Researcher: The target is a DUF4286 family protein from Bacteroidales.

Target sequence: MIVYNTTFHIHKDIVDECLEYLKNSYIPKASESGILYSPYLRRILDSRNEEGESFSVQFHTRDIDSLNEWVRKEGGALQQDLIGRYKEKIAGFSTLLEDIELPK

Starting nanobody: QVQLVESGGGSVQAGGSLRLSCAASGVTGSIWNMGWFRQAPGKQREFVAAIIVRTGSTYYADSVKGRFTITRDNAKNTMYLQMDSLKPEDTAVYYCNAYIFDRGNRLYSYWGQGTQVTVSS

This is the structural model for those sequences.
Amino acid sequence: MIVYNTTFHIHKDIVDECLEYLKNSYIPKASESGILYSPYLRRILDSRNEEGESFSVQFHTRDIDSLNEWVRKEGGALQQDLIGRYKEKIAGFSTLLEDIELPK
Amino acid sequence: QVQLVESGGGSVQAGGSLRLSCAASGVTGSIWNMGWFRQAPGKQREFVAAIIVRTGSTYYADSVKGRFTITRDNAKNTMYLQMDSLKPEDTAVYYCNAYIFDRGNRLYSYWGQGTQVTVSS
Repeated sequence: MIVYNTTFHIHKDIVDECLEYLKNSYIPKASESGILYSPYLRRILDSRNEEGESFSVQFHTRDIDSLNEWVRKEGGALQQDLIGRYKEKIAGFSTLLEDIELPK
Repeated sequence: QVQLVESGGGSVQAGGSLRLSCAASGVTGSIWNMGWFRQAPGKQREFVAAIIVRTGSTYYADSVKGRFTITRDNAKNTMYLQMDSLKPEDTAVYYCNAYIFDRGNRLYSYWGQGTQVTVSS
């Protein structure tokens, strides 16, 4: 299992609006094909300052090949929509994580 | 700072060929994948082709399969799109896109400025 984590830095003026956009548009669209699933939207603690606040959007996907397919076919358009909507008030980066099985 | 620069666009008759290039500069980490999108006037930007750097795996939109071939020169951080059997519907601005890690393993997406491709009937 791969976790696709994107950390968003969201300007303070738009945090509430952007969170609604992430919940109601970005995350549903990203999950639509089923390649990305099990979404989480998380507040990054102690990230709030005078500029804004940071949040994590996480998805699971089966493997790195599935993630590459999604990113190339769908992810680019979603990123363009997000940047077009919020411009300089949003920035972000992604980290790719692989699940390490824990004992039961 | 990372920059992506497209080249090779131009005008051609239907049935002709063009080869696009995208050169990446300022890369401090590693390139994860690269690809091409296109946008015709009044339409949304659409996926064309992509290549996964580590595996060499390629992906194509259905509308270009069998006509377009994406390749990459690892030594030069340059990607190519060979476009054969061009049709008027291939007319668009073609954009290079790449996902690139910095030295801290943070993955960022970058876009080029675009290059015009015009296919006349």

Modeller: All structures and outcomes here come from computed models of the complex, not from measurements.

Researcher: Numbering each chain sequentially, what does I52T in the nanobody's CDR2 do?

Modeller: The modelled interface is essentially unchanged. Isoleucine rests against N68 on a target helix, while the smaller threonine only grazes it, so that contact seems to matter little. The starting design remains the reference.

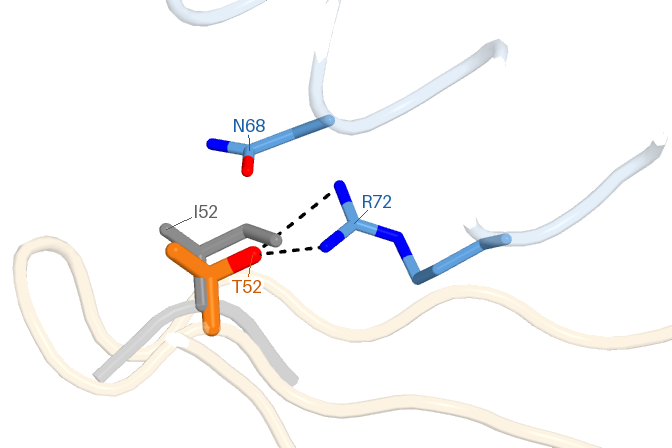
I52T near target N68 and R72, with the old side chain gray, the new one orange and target residues blue. These views use one predicted model apiece and draw its polar contacts as dashes; the text goes by what most predictions agree on, which may be fewer bonds.

Researcher: And R106T, in CDR3?

Modeller: The modelled interface deteriorates sharply. Arginine lies against F93 on a target strand, and with threonine the nanobody has no reliable placement. A short, branched side chain may be unable to cover that aromatic ring.

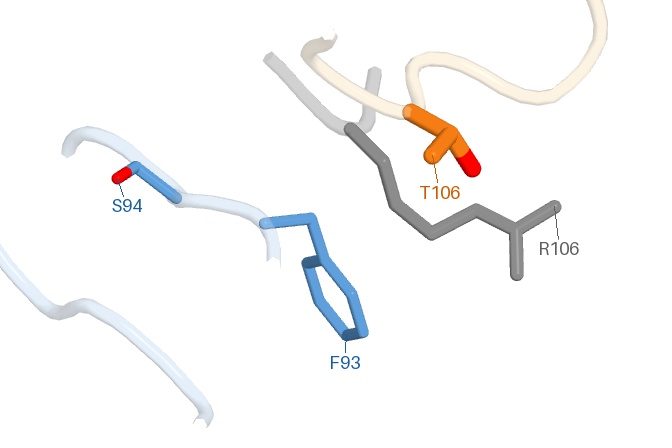
R106T laid onto the reference pose, near target F93 and S94.

Researcher: What about A50Q, in CDR2?

Modeller: The modelled interface improves, and this mutant becomes the reference. Alanine simply touches the target's R72. Glutamine keeps that contact and adds a hydrogen bond, its amide being a good partner for arginine. That probably outweighs the contact lost between binder W32 and target V71.

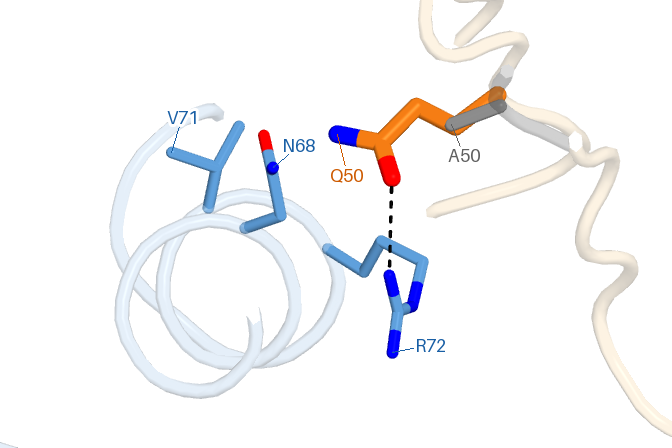
A50Q with target N68, V71 and R72.

Researcher: How does S109R in CDR3 fare?

Modeller: It makes the modelled interface deteriorate badly. Serine only brushes the target's helical Q79, and arginine leaves no trustworthy pose. It may be too long for the space beside that helix.

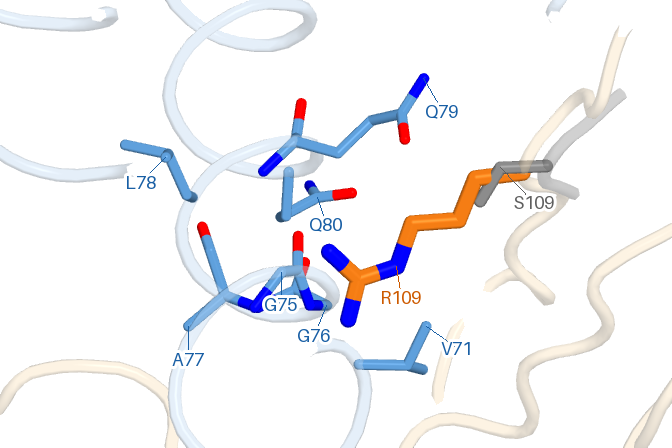
S109R laid onto the reference pose, near target G75, G76, Q79 and Q80.

Researcher: What happens with R106K?

Modeller: The modelled interface holds steady, and the reference stays. Lysine lies against target F93 as arginine does, suggesting that another long, positively charged side chain can do the job.

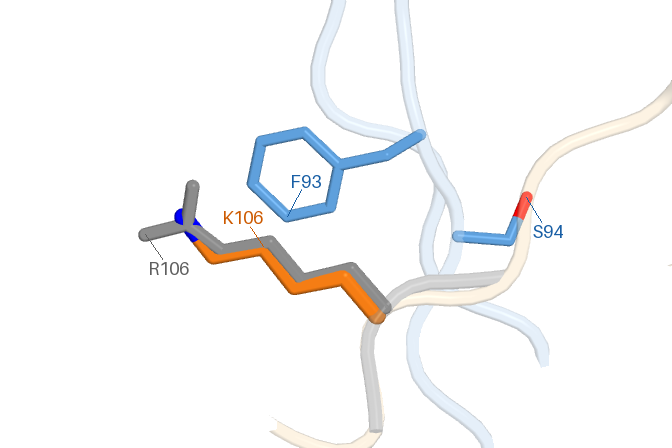
R106K with target F93 and S94.

Researcher: And L107P, next along CDR3?

Modeller: The modelled interface deteriorates severely. Leucine nestles against target S94 and L96, and its backbone hydrogen-bonds to the backbone of S94. With proline, no dependable pose emerges. Proline lacks an amide hydrogen and restricts the backbone, which could disrupt this pairing with the strand.

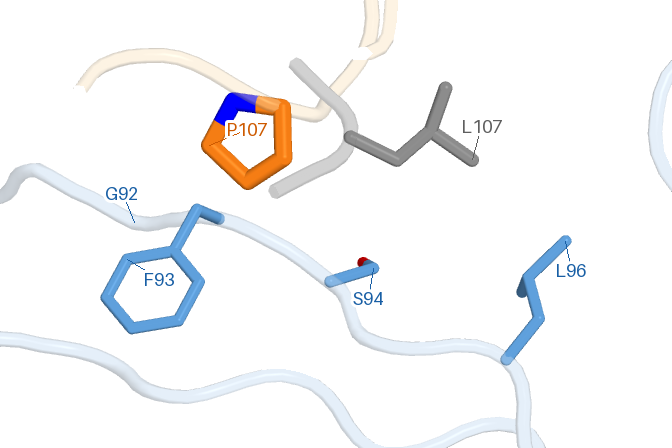
L107P laid onto the reference pose, near target F93, S94 and L96.

Researcher: Suppose W32I in CDR1, Y59D in CDR2 and Y99N in CDR3 come together?

Modeller: There is a large deterioration in the modelled interface. In the reference, W32 covers target I64, L67, N68 and L96, Y59 meets target R72, and Y99 meets target V71. The mutant cannot be placed with confidence. Losing so much aromatic surface is a plausible cause, but no single change can be blamed.

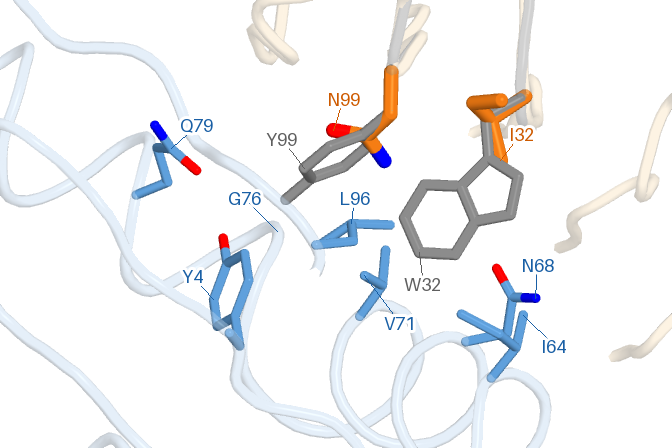
W32I and Y99N laid onto the reference pose, near target I64, N68, V71 and L96.

Researcher: What about W32F and Q50A, with G104R in CDR3?

Modeller: The modelled interface deteriorates. Phenylalanine keeps tryptophan's contacts, and binder position 104 has no stable target partner either way. Alanine still touches target R72 but gives up the hydrogen bond. That reversal of the earlier gain is the likeliest cause, though this mutant does not isolate it.

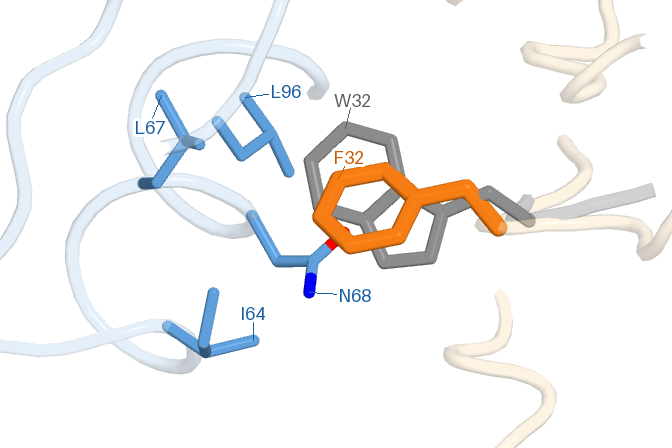
W32F with target I64, L67, N68 and L96.

Researcher: And W32H alone?

Modeller: The modelled interface stays about level, so the reference is kept. Histidine trades tryptophan's broad, mostly hydrophobic contact for a hydrogen bond to target N68. The polar bond may compensate for the lost surface.

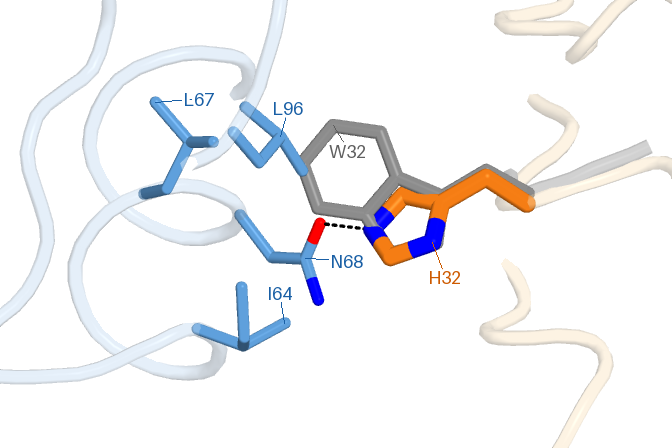
W32H with target I64, L67, N68 and L96.

Researcher: How do N33Q in CDR1, I52V in CDR2 and N105G in CDR3 do together?

Modeller: They improve the modelled interface, and all three enter the reference. Binder position 33 loses its hydrogen bond to target N68 and only skims N68 and V71. Valine loosens the contact with N68, and glycine, like asparagine before it, hardly reaches target S94. These contacts don't explain the gain, and no one change can take the credit.

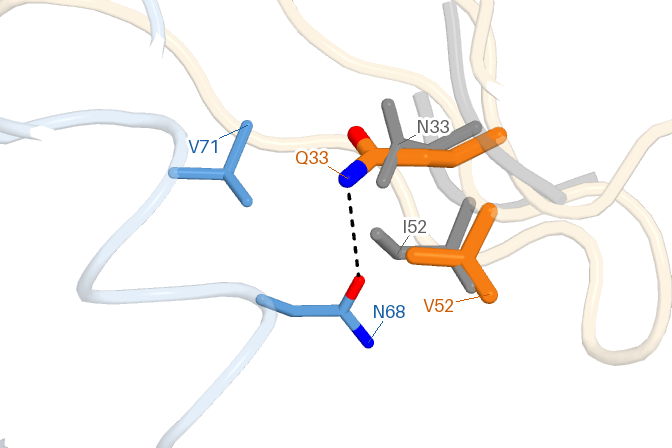
N33Q and I52V with target N68 and V71.

Researcher: What does Y99R do?

Modeller: The modelled interface deteriorates markedly. In the current reference, the tyrosine leans against target V71 and hydrogen-bonds to target Q79. Arginine yields no credible pose, perhaps because a flexible, charged chain replaces the ring poorly beside a hydrophobic valine.

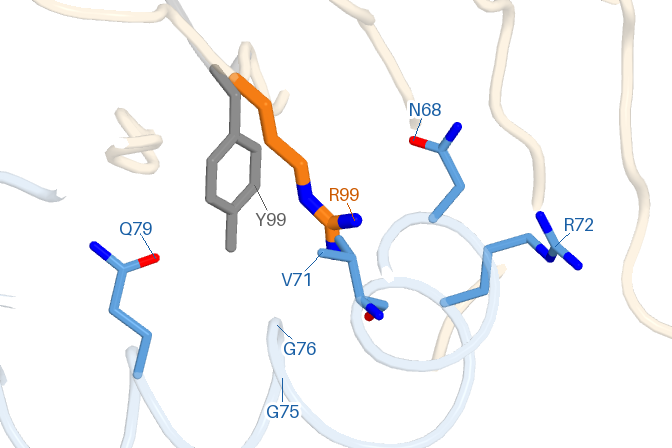
Y99R laid onto the reference pose, near target V71, R72 and Q79.

Researcher: And S109R on this reference?

Modeller: Again the modelled interface deteriorates steeply. Serine now hydrogen-bonds to target Q79. Arginine does too, and also lies along it, but the nanobody shifts. Its framework residues F37 and W111 lose target G76, and its R45 loses target Q80. Making room for arginine seems to cost more than the local contact gains.

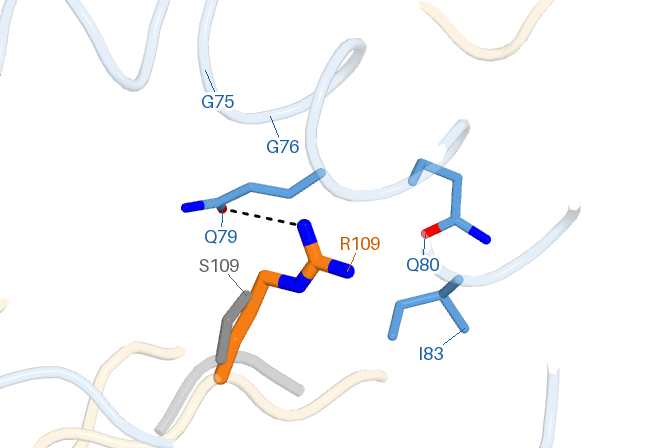
S109R with target G76, Q79, Q80 and I83.

Researcher: What about W32M, Y99F and L107Y together?

Modeller: The modelled interface deteriorates a great deal. Methionine retains target I64 but loses L67 and N68. Phenylalanine, lacking the hydroxyl, leaves target V71 and Q79 for S94. Tyrosine 107 preserves leucine's backbone bond and contacts. Elsewhere, binder V52 gains target N68, while binder F101 loses target L96. A looser hold on the helices may be responsible, but the changes cannot be separated.

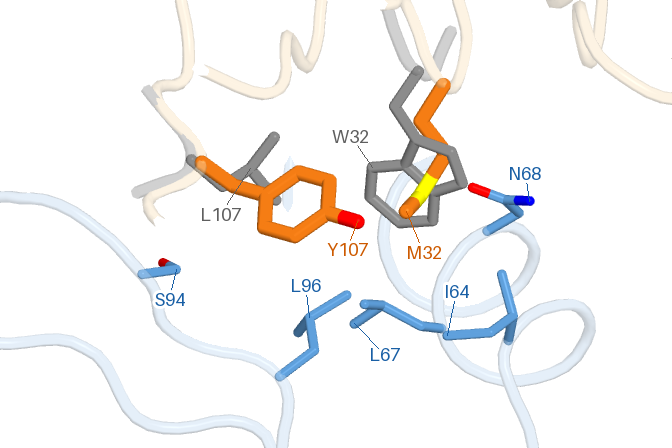
W32M and L107Y with target I64, L67, N68, S94 and L96.

Researcher: How does S109I fare?

Modeller: With this change the modelled interface improves, giving a new reference. Isoleucine replaces serine's hydrogen bond to target Q79 with close nonpolar contact. Glutamine has a hydrocarbon stretch as well as a polar tip, and a compact hydrophobic side chain can probably use it without the displacement seen with arginine.

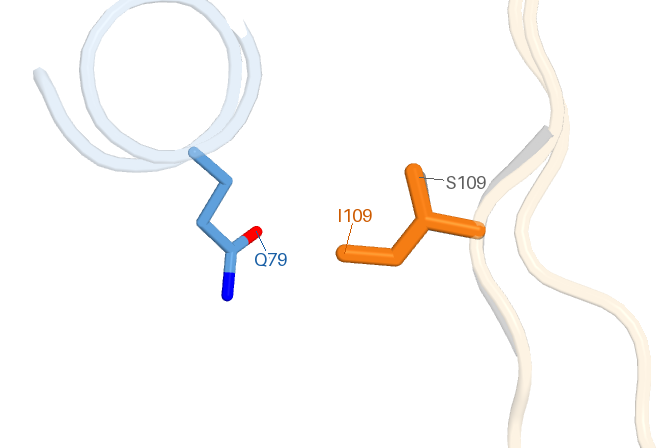
S109I with target Q79.

Researcher: And R106M?

Modeller: The modelled interface deteriorates, although methionine still lies against target F93. Since lysine is tolerated, positive charge may matter as well as length, possibly through attraction to the aromatic ring. The contacts alone don't show the difference.

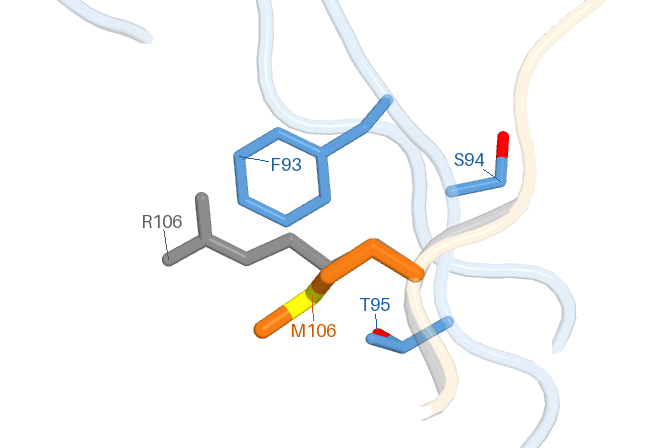
R106M with target F93, S94 and T95.

Researcher: What about combining Y59Q, Y99R and R106L?

Modeller: The modelled interface deteriorates heavily. In the reference these residues meet target R72, V71 with Q79, and F93, respectively, and the mutant has no convincing pose. Y99R is damaging by itself on an earlier reference, so it may suffice here, leaving the other changes' effects unknown.

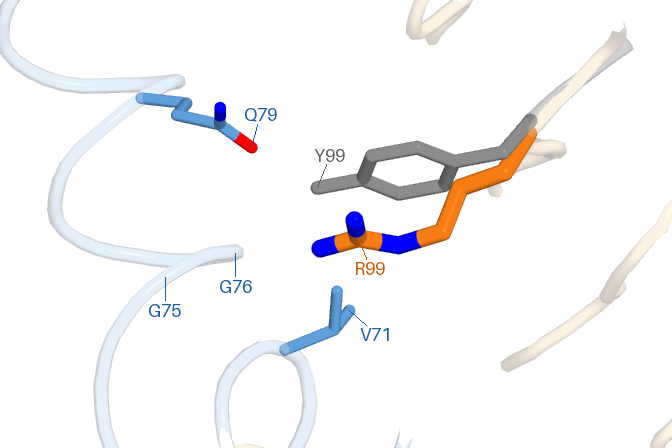
Y99R laid onto the reference pose, near target V71, G76 and Q79.

Researcher: And L107K?

Modeller: Here the modelled interface deteriorates drastically. Leucine pairs with the backbone of target S94 and sits against L96, while lysine leaves the placement uncertain. Lysine could still make the backbone bond, so the likelier problem is a charge beside hydrophobic L96.

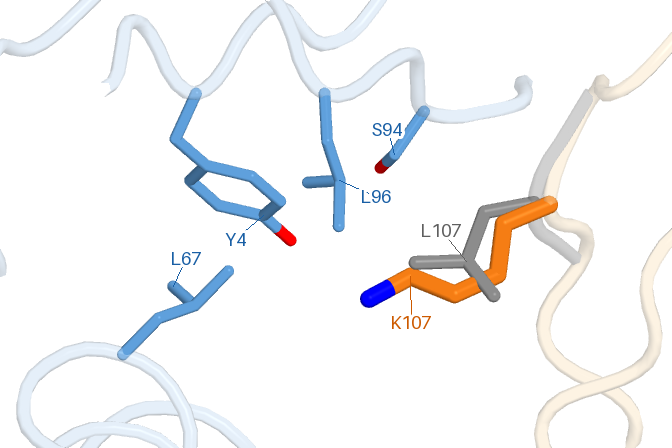
L107K with target Y4, L67, S94 and L96.

Researcher: Which design is best overall?

Modeller: The one carrying N33Q, A50Q, I52V, N105G and S109I. Its modelled interface is greatly improved over the start and is predicted with confidence.

Final sequence: QVQLVESGGGSVQAGGSLRLSCAASGVTGSIWQMGWFRQAPGKQREFVAQIVVRTGSTYYADSVKGRFTITRDNAKNTMYLQMDSLKPEDTAVYYCNAYIFDRGGRLYIYWGQGTQVTVSS

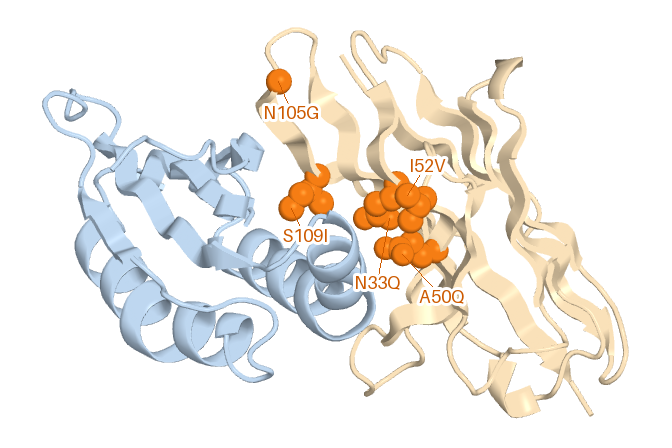
The final complex, with the target pale blue, the binder pale orange and side chains that differ from the start as orange spheres.

Researcher: So what does this target want from a binder?

Modeller: The predictions favor a binder that engages both the helices and the neighboring strand. On the helices, they favor glutamine at binder position 50, hydrogen-bonding to target R72 and the backbone of N68, with binder F47 and Y59 also against R72. Binder Y99 bridges target V71 and Q79, and compact, hydrophobic isoleucine suits position 109 beside Q79. Binder W32 covers target I64, L67 and N68, though histidine does about as well. Framework residues F37, R45 and W111 add contact around target G76 and Q80.

Along the strand, the predictions favor leucine at binder position 107, with its backbone paired to target S94 and its side chain joining binder F101 against target L96. Position 106 does best with arginine or lysine, which meets target F93 alongside binder Y108.

They disfavor proline or lysine at binder position 107, arginine at 99 or 109, and uncharged replacements such as threonine or methionine at 106.